Minibinder design against a Malikia STAS/SEC14 domain-containing protein

Sequence of the target, a STAS/SEC14 domain-containing protein from Malikia (possibly one domain of it): MPCEIIWEHKGVLKRLSGHVSADEFVRSVEAIQADPRFDDIRYVINDFSHVSSHELDADLLQELAAIQYGAQASNPQVRAVYAGLKNDPELAQLLQSILIGSKRSVYRVALFDTLPQARDWLQGEMRSAWRSGLGTRASTG

Starting minibinder, the first reference: GEDELADEVLAEYLEYSRPILEGIPDKRERPRAYRALPLETWRRLRAAAARGGDATEESIDRAWERFKRVRDELARIMRRP

A model of the two together, with the target as the first chain:
């Protein structure tokens, strides 16, 4: 199964494997965003650890930037996470240049060599967002 | 040219999208409608920018900035009470 969508308590893990086509990747994004649960999640992890080939090119990533711009505007807490990039530095560089470092960049995109690194980072983000959202650093009383 | 075609696509997008969002009484339901439209519009903008094989990074950047402005306007409508 090239794209498995696993709903978690506060997010989604997309477990990608084998060959990931452009159409299949975009449909997975659309399916997640059409689900009512999307309004309340904090992350979507795209895990490339088991991917052997893919069709993510500059044109597709520009489409994803457009989709993600709307997603983050409608759910400002969600992070788009790309993990498992250790063995695909060309994909990591393309994601960096288009989704993070370009004029077409979106906010709240993060890249990691491994899924454990992504998970560690997300735990820190969730703790920080919890404190900021509840005003833990600023007294409300 | 590219800019005129992009203007036409974005005007259609805004004219179609605004009443849909304004007509949804449940504010909780507006985000899904807001998210559902952007891919087709962007594909049409990219196709217009690429027409004839002369699309440049600059022309795509101009279309992107204009797309974002329309999306930001729709987001403000999505968030209205």
């Amino acid at each position: 199964m090239p794209c498995e969508i696993i709903w978690e308590h506060k997010g989604v893990l997309k477990r990608l494997s084998g060959h990931v086509s452009a159409d299949e990747f975009v449909r997975s994004v659309e399916a997640i965003q059409a689900d009512p649960r999307f309004d309340d999640i904090r992350y979507v992890i795209n895990d490339f650890s088991h991917v052997s080939s893919h069709e993510l090119d500059a044109d597709l990533l520009q489409e994803l930037a457009a989709i993600q711009y709307g997603a983050q505007a409608s759910n400002p807490q969600v992070r788009a996470v790309y993990a498992g990039l250790k063995n695909d530095p060309e994909l990591a560089q393309l994601l960096q240049s288009i989704l993070i470092g370009s004029k077409r960049s979106v906010y709240r995109v993060a890249l990691f060599d491994t899924l454990p690194q992504a998970r560690d980072w997300l735990q820190g983000e969730m703790r920080s967002a919890w404190r900021s959202g509840l005003g833990t650093r600023a007294s409300t009383g | 040219g590219e800019d005129e075609l992009a203007d036409e696509v974005l005007a259609e997008y805004l004219e179609y999208s605004r009443p849909i969002l304004e007509g949804i009484p449940d504010k909780r339901e507006r985000p899904r409608a807001y998210r559902a439209l952007p891919l087709e519009t962007w594909r049409r903008l990219r196709a217009a920018a690429a027409r004839g094989g002369d699309a440049t990074e600059e022309s795509i950047d101009r279309a992107w900035e204009r797309f974002k402005r329309v999306r930001d306007e729709l987001a403000r409508i999505m968030r209205r009470p």

All structures and binding outcomes here are computed, and none has been measured.

Round 1 combines Arg35→His, Arg43→Phe and Asp61→Gln in the binder, and predicted affinity is much lower. The original residues form salt bridges with the target's Asp39, Glu63 and Arg104, respectively. The variant has no reliable pose. Losing these charge pairs is a plausible cause, though no single edit can be blamed.

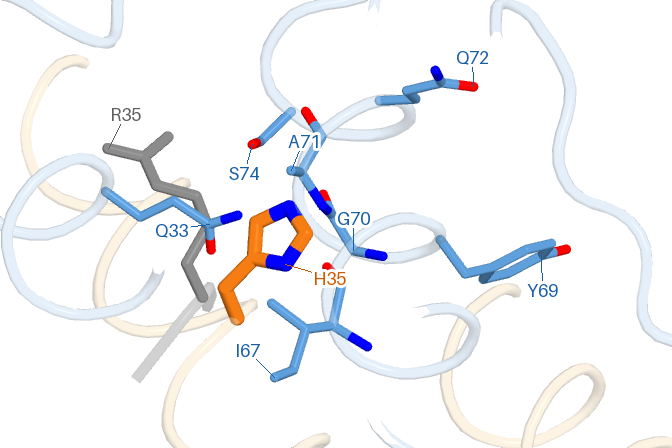
Arg35→His overlaid on the reference pose near target Gln33, Ala71 and Ser74, with the old side chain gray, the new one orange and target residues blue. Only one of the repeated predictions is pictured each time, with dashes for its possible hydrogen bonds; the text counts only contacts that most of the models share.

Round 2 tries Pro31→Lys in the binder's second helix, leaving predicted affinity about the same. Proline only grazes target Asp39 and Ser74, while lysine lies against Ser74 and hydrogen-bonds to its backbone. The added contact brings no clear benefit, and the edit is not kept.

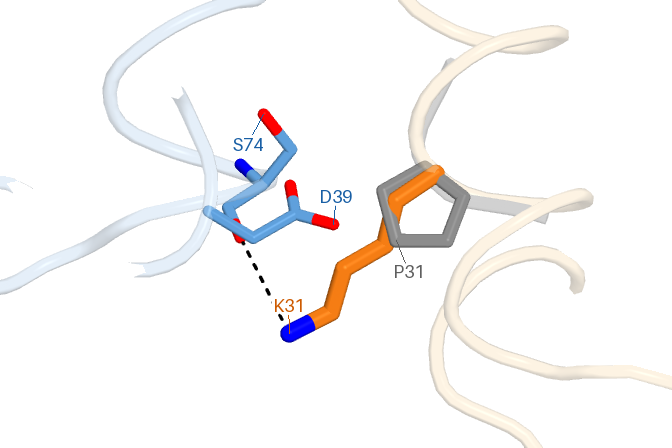
Pro31→Lys with target Asp39 and Ser74.

In round 3, Arg35→Lys lowers predicted affinity. Lysine keeps the contacts with target Gln33 but loses the salt bridge to Asp39, the hydrogen bond to Ser74 and the packing against Phe38 and Ala71. Charge alone seems insufficient, since arginine's broad guanidinium group can engage several partners at once.

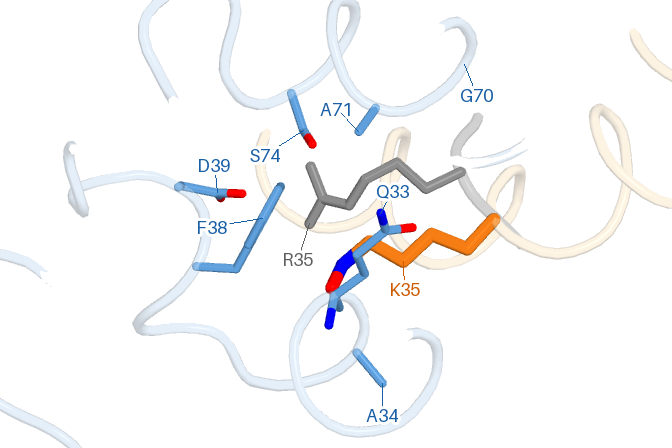
Arg35→Lys with target Gln33, Phe38, Asp39 and Ser74.

Round 4 makes Tyr34→Thr, Lys68→Leu and Arg79→Ser, and predicted affinity is lower. Threonine gives up the ring's packing on target Gly70 and Ala73, serine loses a hydrogen bond to the Ala73 backbone, and leucine still meets Tyr69. The binder's Arg35 also lets go of target Asp39, so the cost may extend beyond the edited positions.

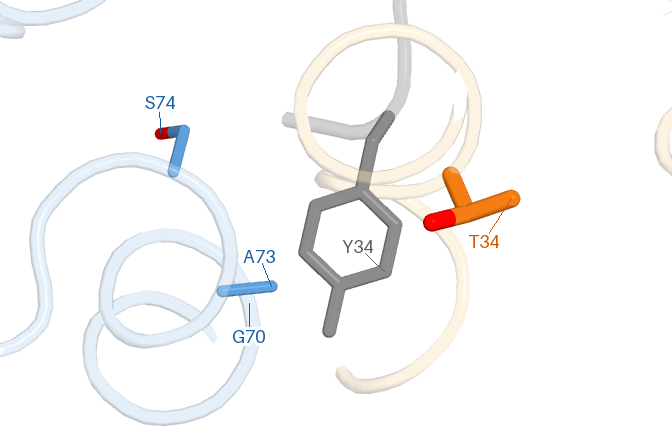
Tyr34→Thr with target Gly70, Ala73 and Ser74.

Round 5, with Glu57→Arg, Trp64→Arg and Lys68→Met in the third helix, gives much lower predicted affinity. The binder loses Glu57's salt bridge to target Arg104 and Trp64's packing on Ala65, Ala66 and Arg104, while methionine touches target Tyr69 and Arg104. New positive charges near Arg104 are probably unfavorable, but this round does not separate the edits.

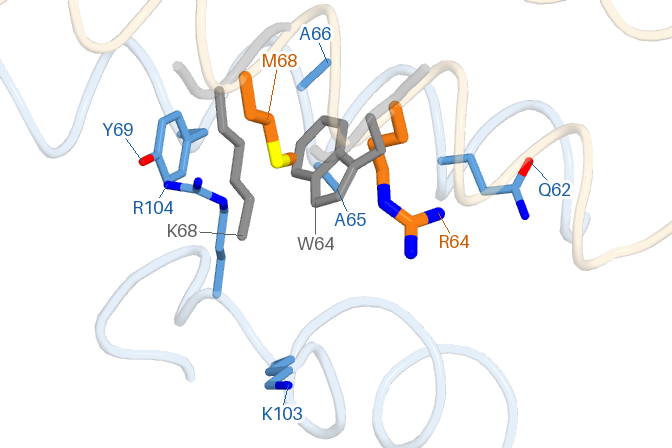
Trp64→Arg and Lys68→Met with target Ala65, Ala66, Tyr69 and Arg104.

Round 6 introduces Ala50→Arg, and predicted affinity is higher. Alanine in this second-helix position makes no lasting contact, whereas arginine reaches target Asp59 and forms a salt bridge. The binder's Arg46 also gains a hydrogen bond to the Asp59 backbone. The acidic patch appears to welcome another positive charge, and this design becomes the reference.

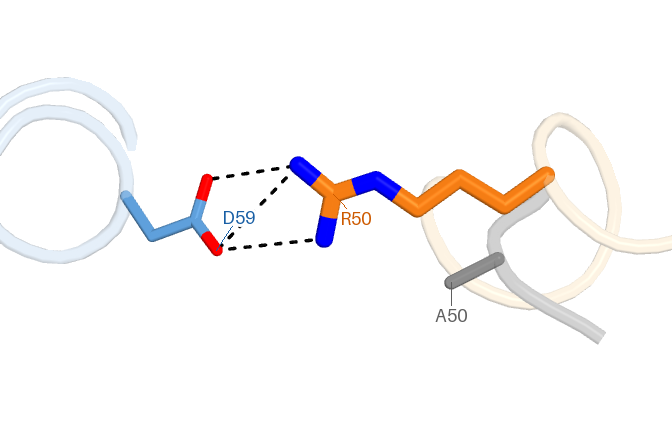
Ala50→Arg with target Asp59.

With Pro38→Phe in round 7, predicted affinity is lower. Proline has no persistent target contact, and the new ring rests on target Gly70. However, the binder's Leu39 and Arg43 stop packing against target Glu63, which suggests that the added bulk shifts the second helix.

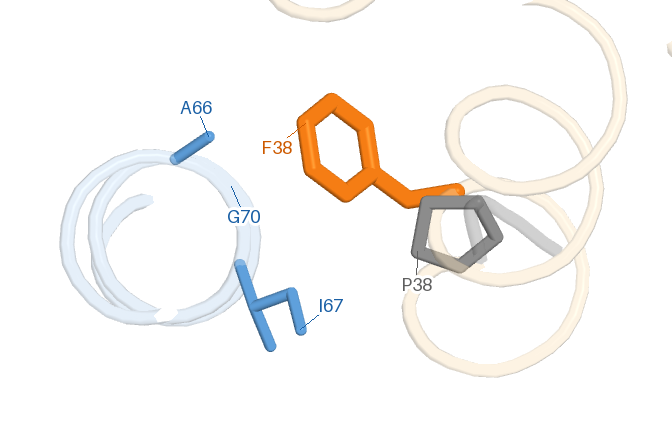
Pro38→Phe near target Ala66, Ile67 and Gly70, with the old binder overlaid on the new pose.

Round 8 tests Gly53→Pro, for which predicted affinity is much lower. Neither residue holds a contact with the target, so contacts do not explain the result. The position lies in the loop between the binder's second and third helices, which may need a backbone shape that glycine allows and proline forbids.

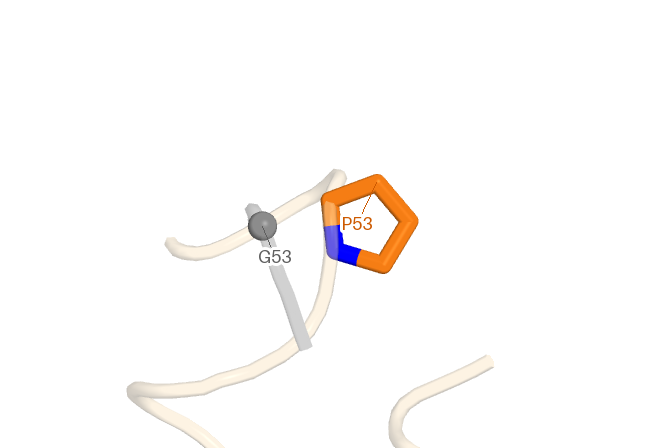
Gly53→Pro, with no target residue close enough to draw.

Arg28→Asn, in round 9, leaves predicted affinity much lower. This second-helix arginine only brushes target Asp39, and asparagine makes no steady contact. The binder's Arg32 and Arg79 also lose their contacts with target Ala34 and Ala73. These changes hardly account for so large a drop, but longer-range attraction to target Asp39 and Asp40 may matter.

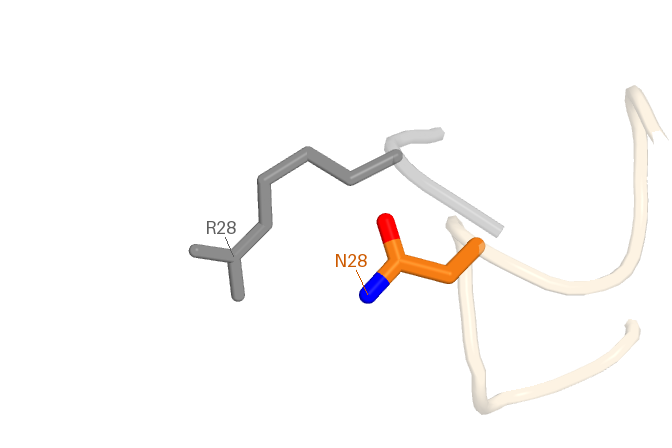
Arg28→Asn, with the old binder overlaid on the new pose and no target residue close enough to draw.

Round 10 brings together Arg35→Met, Leu39→Tyr and Arg79→Gln, and predicted affinity falls steeply. No dependable pose emerges. Methionine cannot reproduce arginine's salt bridge to target Asp39, tyrosine may crowd leucine's place against target Glu63 and Ile67, and glutamine may not reach the target's Ala73 backbone. Their separate costs are unknown.

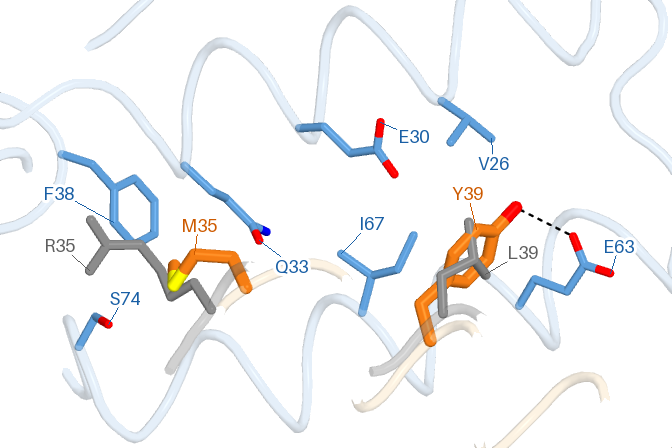
Arg35→Met and Leu39→Tyr with target Gln33, Phe38, Glu63 and Ile67.

In round 11 the edit is Pro31→Arg, and predicted affinity is lower. Unlike proline, arginine forms a salt bridge with target Asp39 and packs on Ser74. The binder's Arg28 gains salt bridges too, but its Leu39 and Trp42 lose contact with target Glu63. Since lysine here was neutral, the cost may come from the way arginine shifts the helix rather than from its charge.

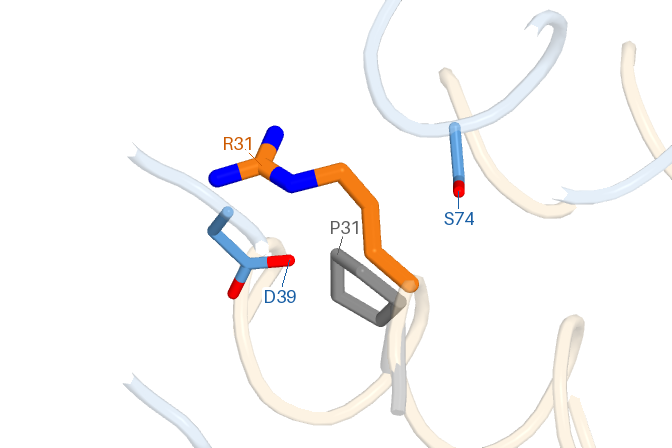
Pro31→Arg with target Asp39 and Ser74.

Round 12 applies Trp64→Arg alone, and predicted affinity is much lower. Tryptophan covers target Ala65 and Ala66 and lies against Arg104, whereas the variant cannot be placed with confidence. Arginine probably suits this site poorly because it replaces a broad nonpolar face with a charge next to a like charge.

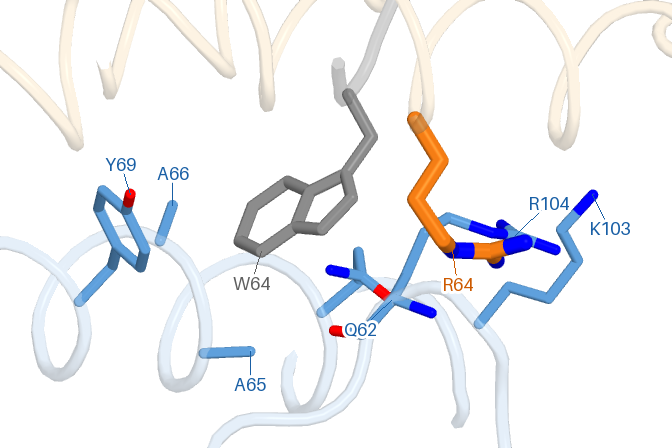
Trp64→Arg overlaid on the reference pose near target Ala65, Ala66 and Arg104.

Predicted affinity is lower with Glu57→Arg alone in round 13. The salt bridge to target Arg104 disappears, and the binder's Ile60 and Asp61 stop packing on target Arg104 and Lys103, respectively. The reversed charge likely repels this basic loop, though it costs less than replacing Trp64.

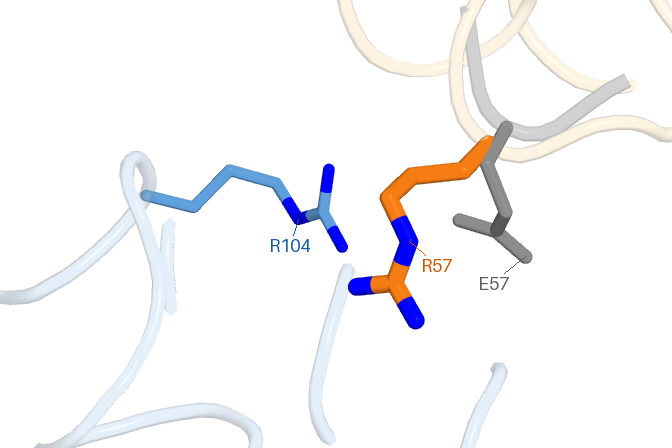
Glu57→Arg with target Arg104.

Round 14 makes Arg46→Gln, which lowers predicted affinity. Arginine forms salt bridges with target Asp59 and Glu63, while the shorter, neutral glutamine only skims Gln62 and Glu63. As in round 6, this patch seems to favor a long, positively charged side chain.

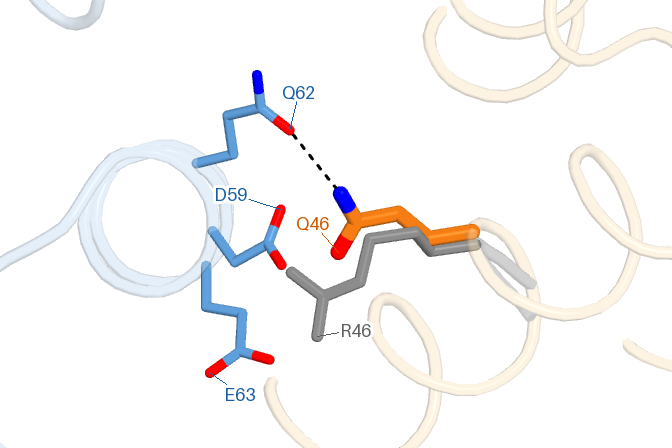
Arg46→Gln with target Asp59, Gln62 and Glu63.

Round 15 combines Arg32→Lys, Leu39→Ile and Arg46→Ser, and predicted affinity is much lower. Lysine loosens the contact with target Ala34, isoleucine keeps target Ile67 but loses Glu63, and serine reaches neither of Arg46's acidic partners. Round 14 suggests that losing Arg46 contributes, but the extra drop cannot be assigned to one edit.

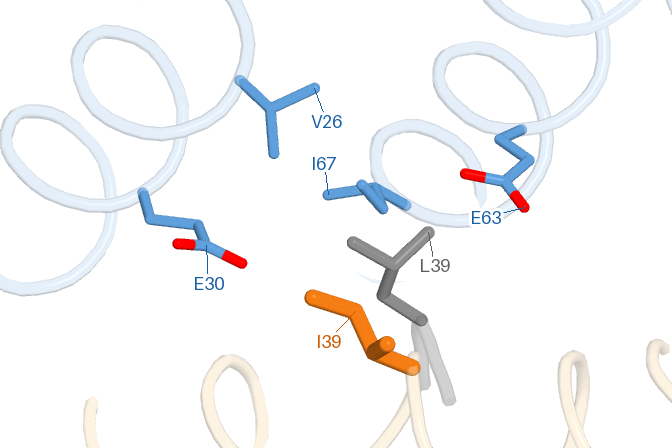
Leu39→Ile with target Val26, Glu30, Glu63 and Ile67.

For Trp42→Arg in round 16, predicted affinity is much lower. Tryptophan lies across target Gln62, Glu63 and Ala66, and the variant has no trustworthy pose. Despite the acidic residues nearby, this site apparently needs the ring's flat, largely nonpolar surface more than a positive charge.

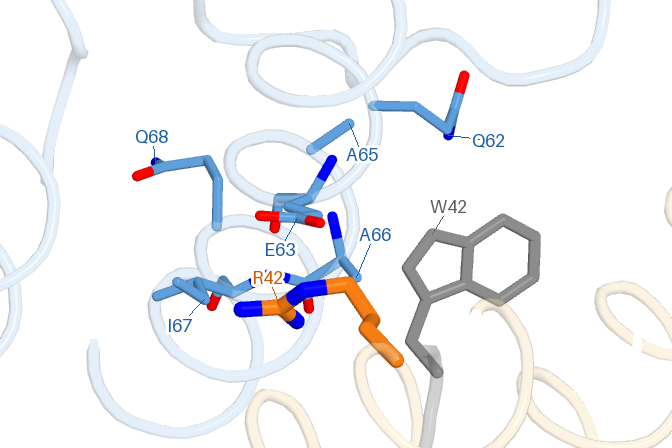
Trp42→Arg overlaid on the reference pose near target Gln62, Glu63 and Ala66.

Round 17 makes Pro31→Lys, Lys68→Met and Arg71→Val, and predicted affinity is higher. Lysine packs on target Ser74, while methionine and valine meet target Tyr69, as their predecessors did. The binder's Phe67 now joins them, and its Pro38 reaches target Gly70, although its Arg79 loses the hydrogen bond to target Ala73. Pro31→Lys alone was neutral on the starting design, so a more hydrophobic surface around the tyrosine is a plausible explanation, but the edits may act together. This design becomes the reference.

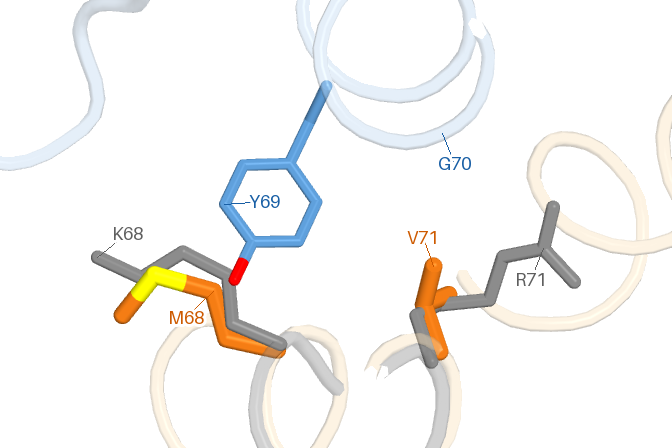
Arg71→Val and Lys68→Met with target Tyr69 and Gly70.

The round 17 design is the best overall. It carries Pro31→Lys, Ala50→Arg, Lys68→Met and Arg71→Val, with a confidently modelled interface and much higher predicted affinity than the start.

Final sequence: GEDELADEVLAEYLEYSRPILEGIPDKRERKRAYRALPLETWRRLRAAARRGGDATEESIDRAWERFMRVVDELARIMRRP

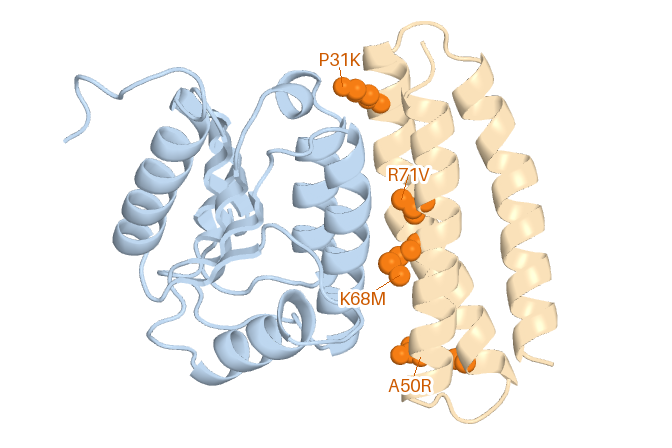
The final complex, with the target pale blue, the binder pale orange and the side chains that differ from the start as orange spheres.

The predictions favor a binder with a nonpolar center and matched charges around it. Binder Trp42 and Trp64 cover the target helix around Ala66, with Leu39 beside them on target Ile67. Binder Arg46 and Arg50 pair with the target's Asp59/Glu63 patch, and Arg28 and Arg35 with its Asp39/Asp40 patch, where lysine is a poorer substitute at position 35. Acidic side chains at binder positions 57 and 61 complement target Arg104. On less direct evidence from combined edits, the predictions also favor Tyr34 against target Gly70 and Ala73, and hydrophobic residues at binder positions 68 and 71 around target Tyr69.

The changes to avoid in the binder, by these predictions, are arginine in place of either tryptophan, a positive charge at 57, neutral replacements for Arg28 or Arg46, and proline at loop position 53. Arginine at 31 and phenylalanine at 38 also lower predicted affinity despite making new contacts, so an added contact has to be weighed against what the rest of the interface loses.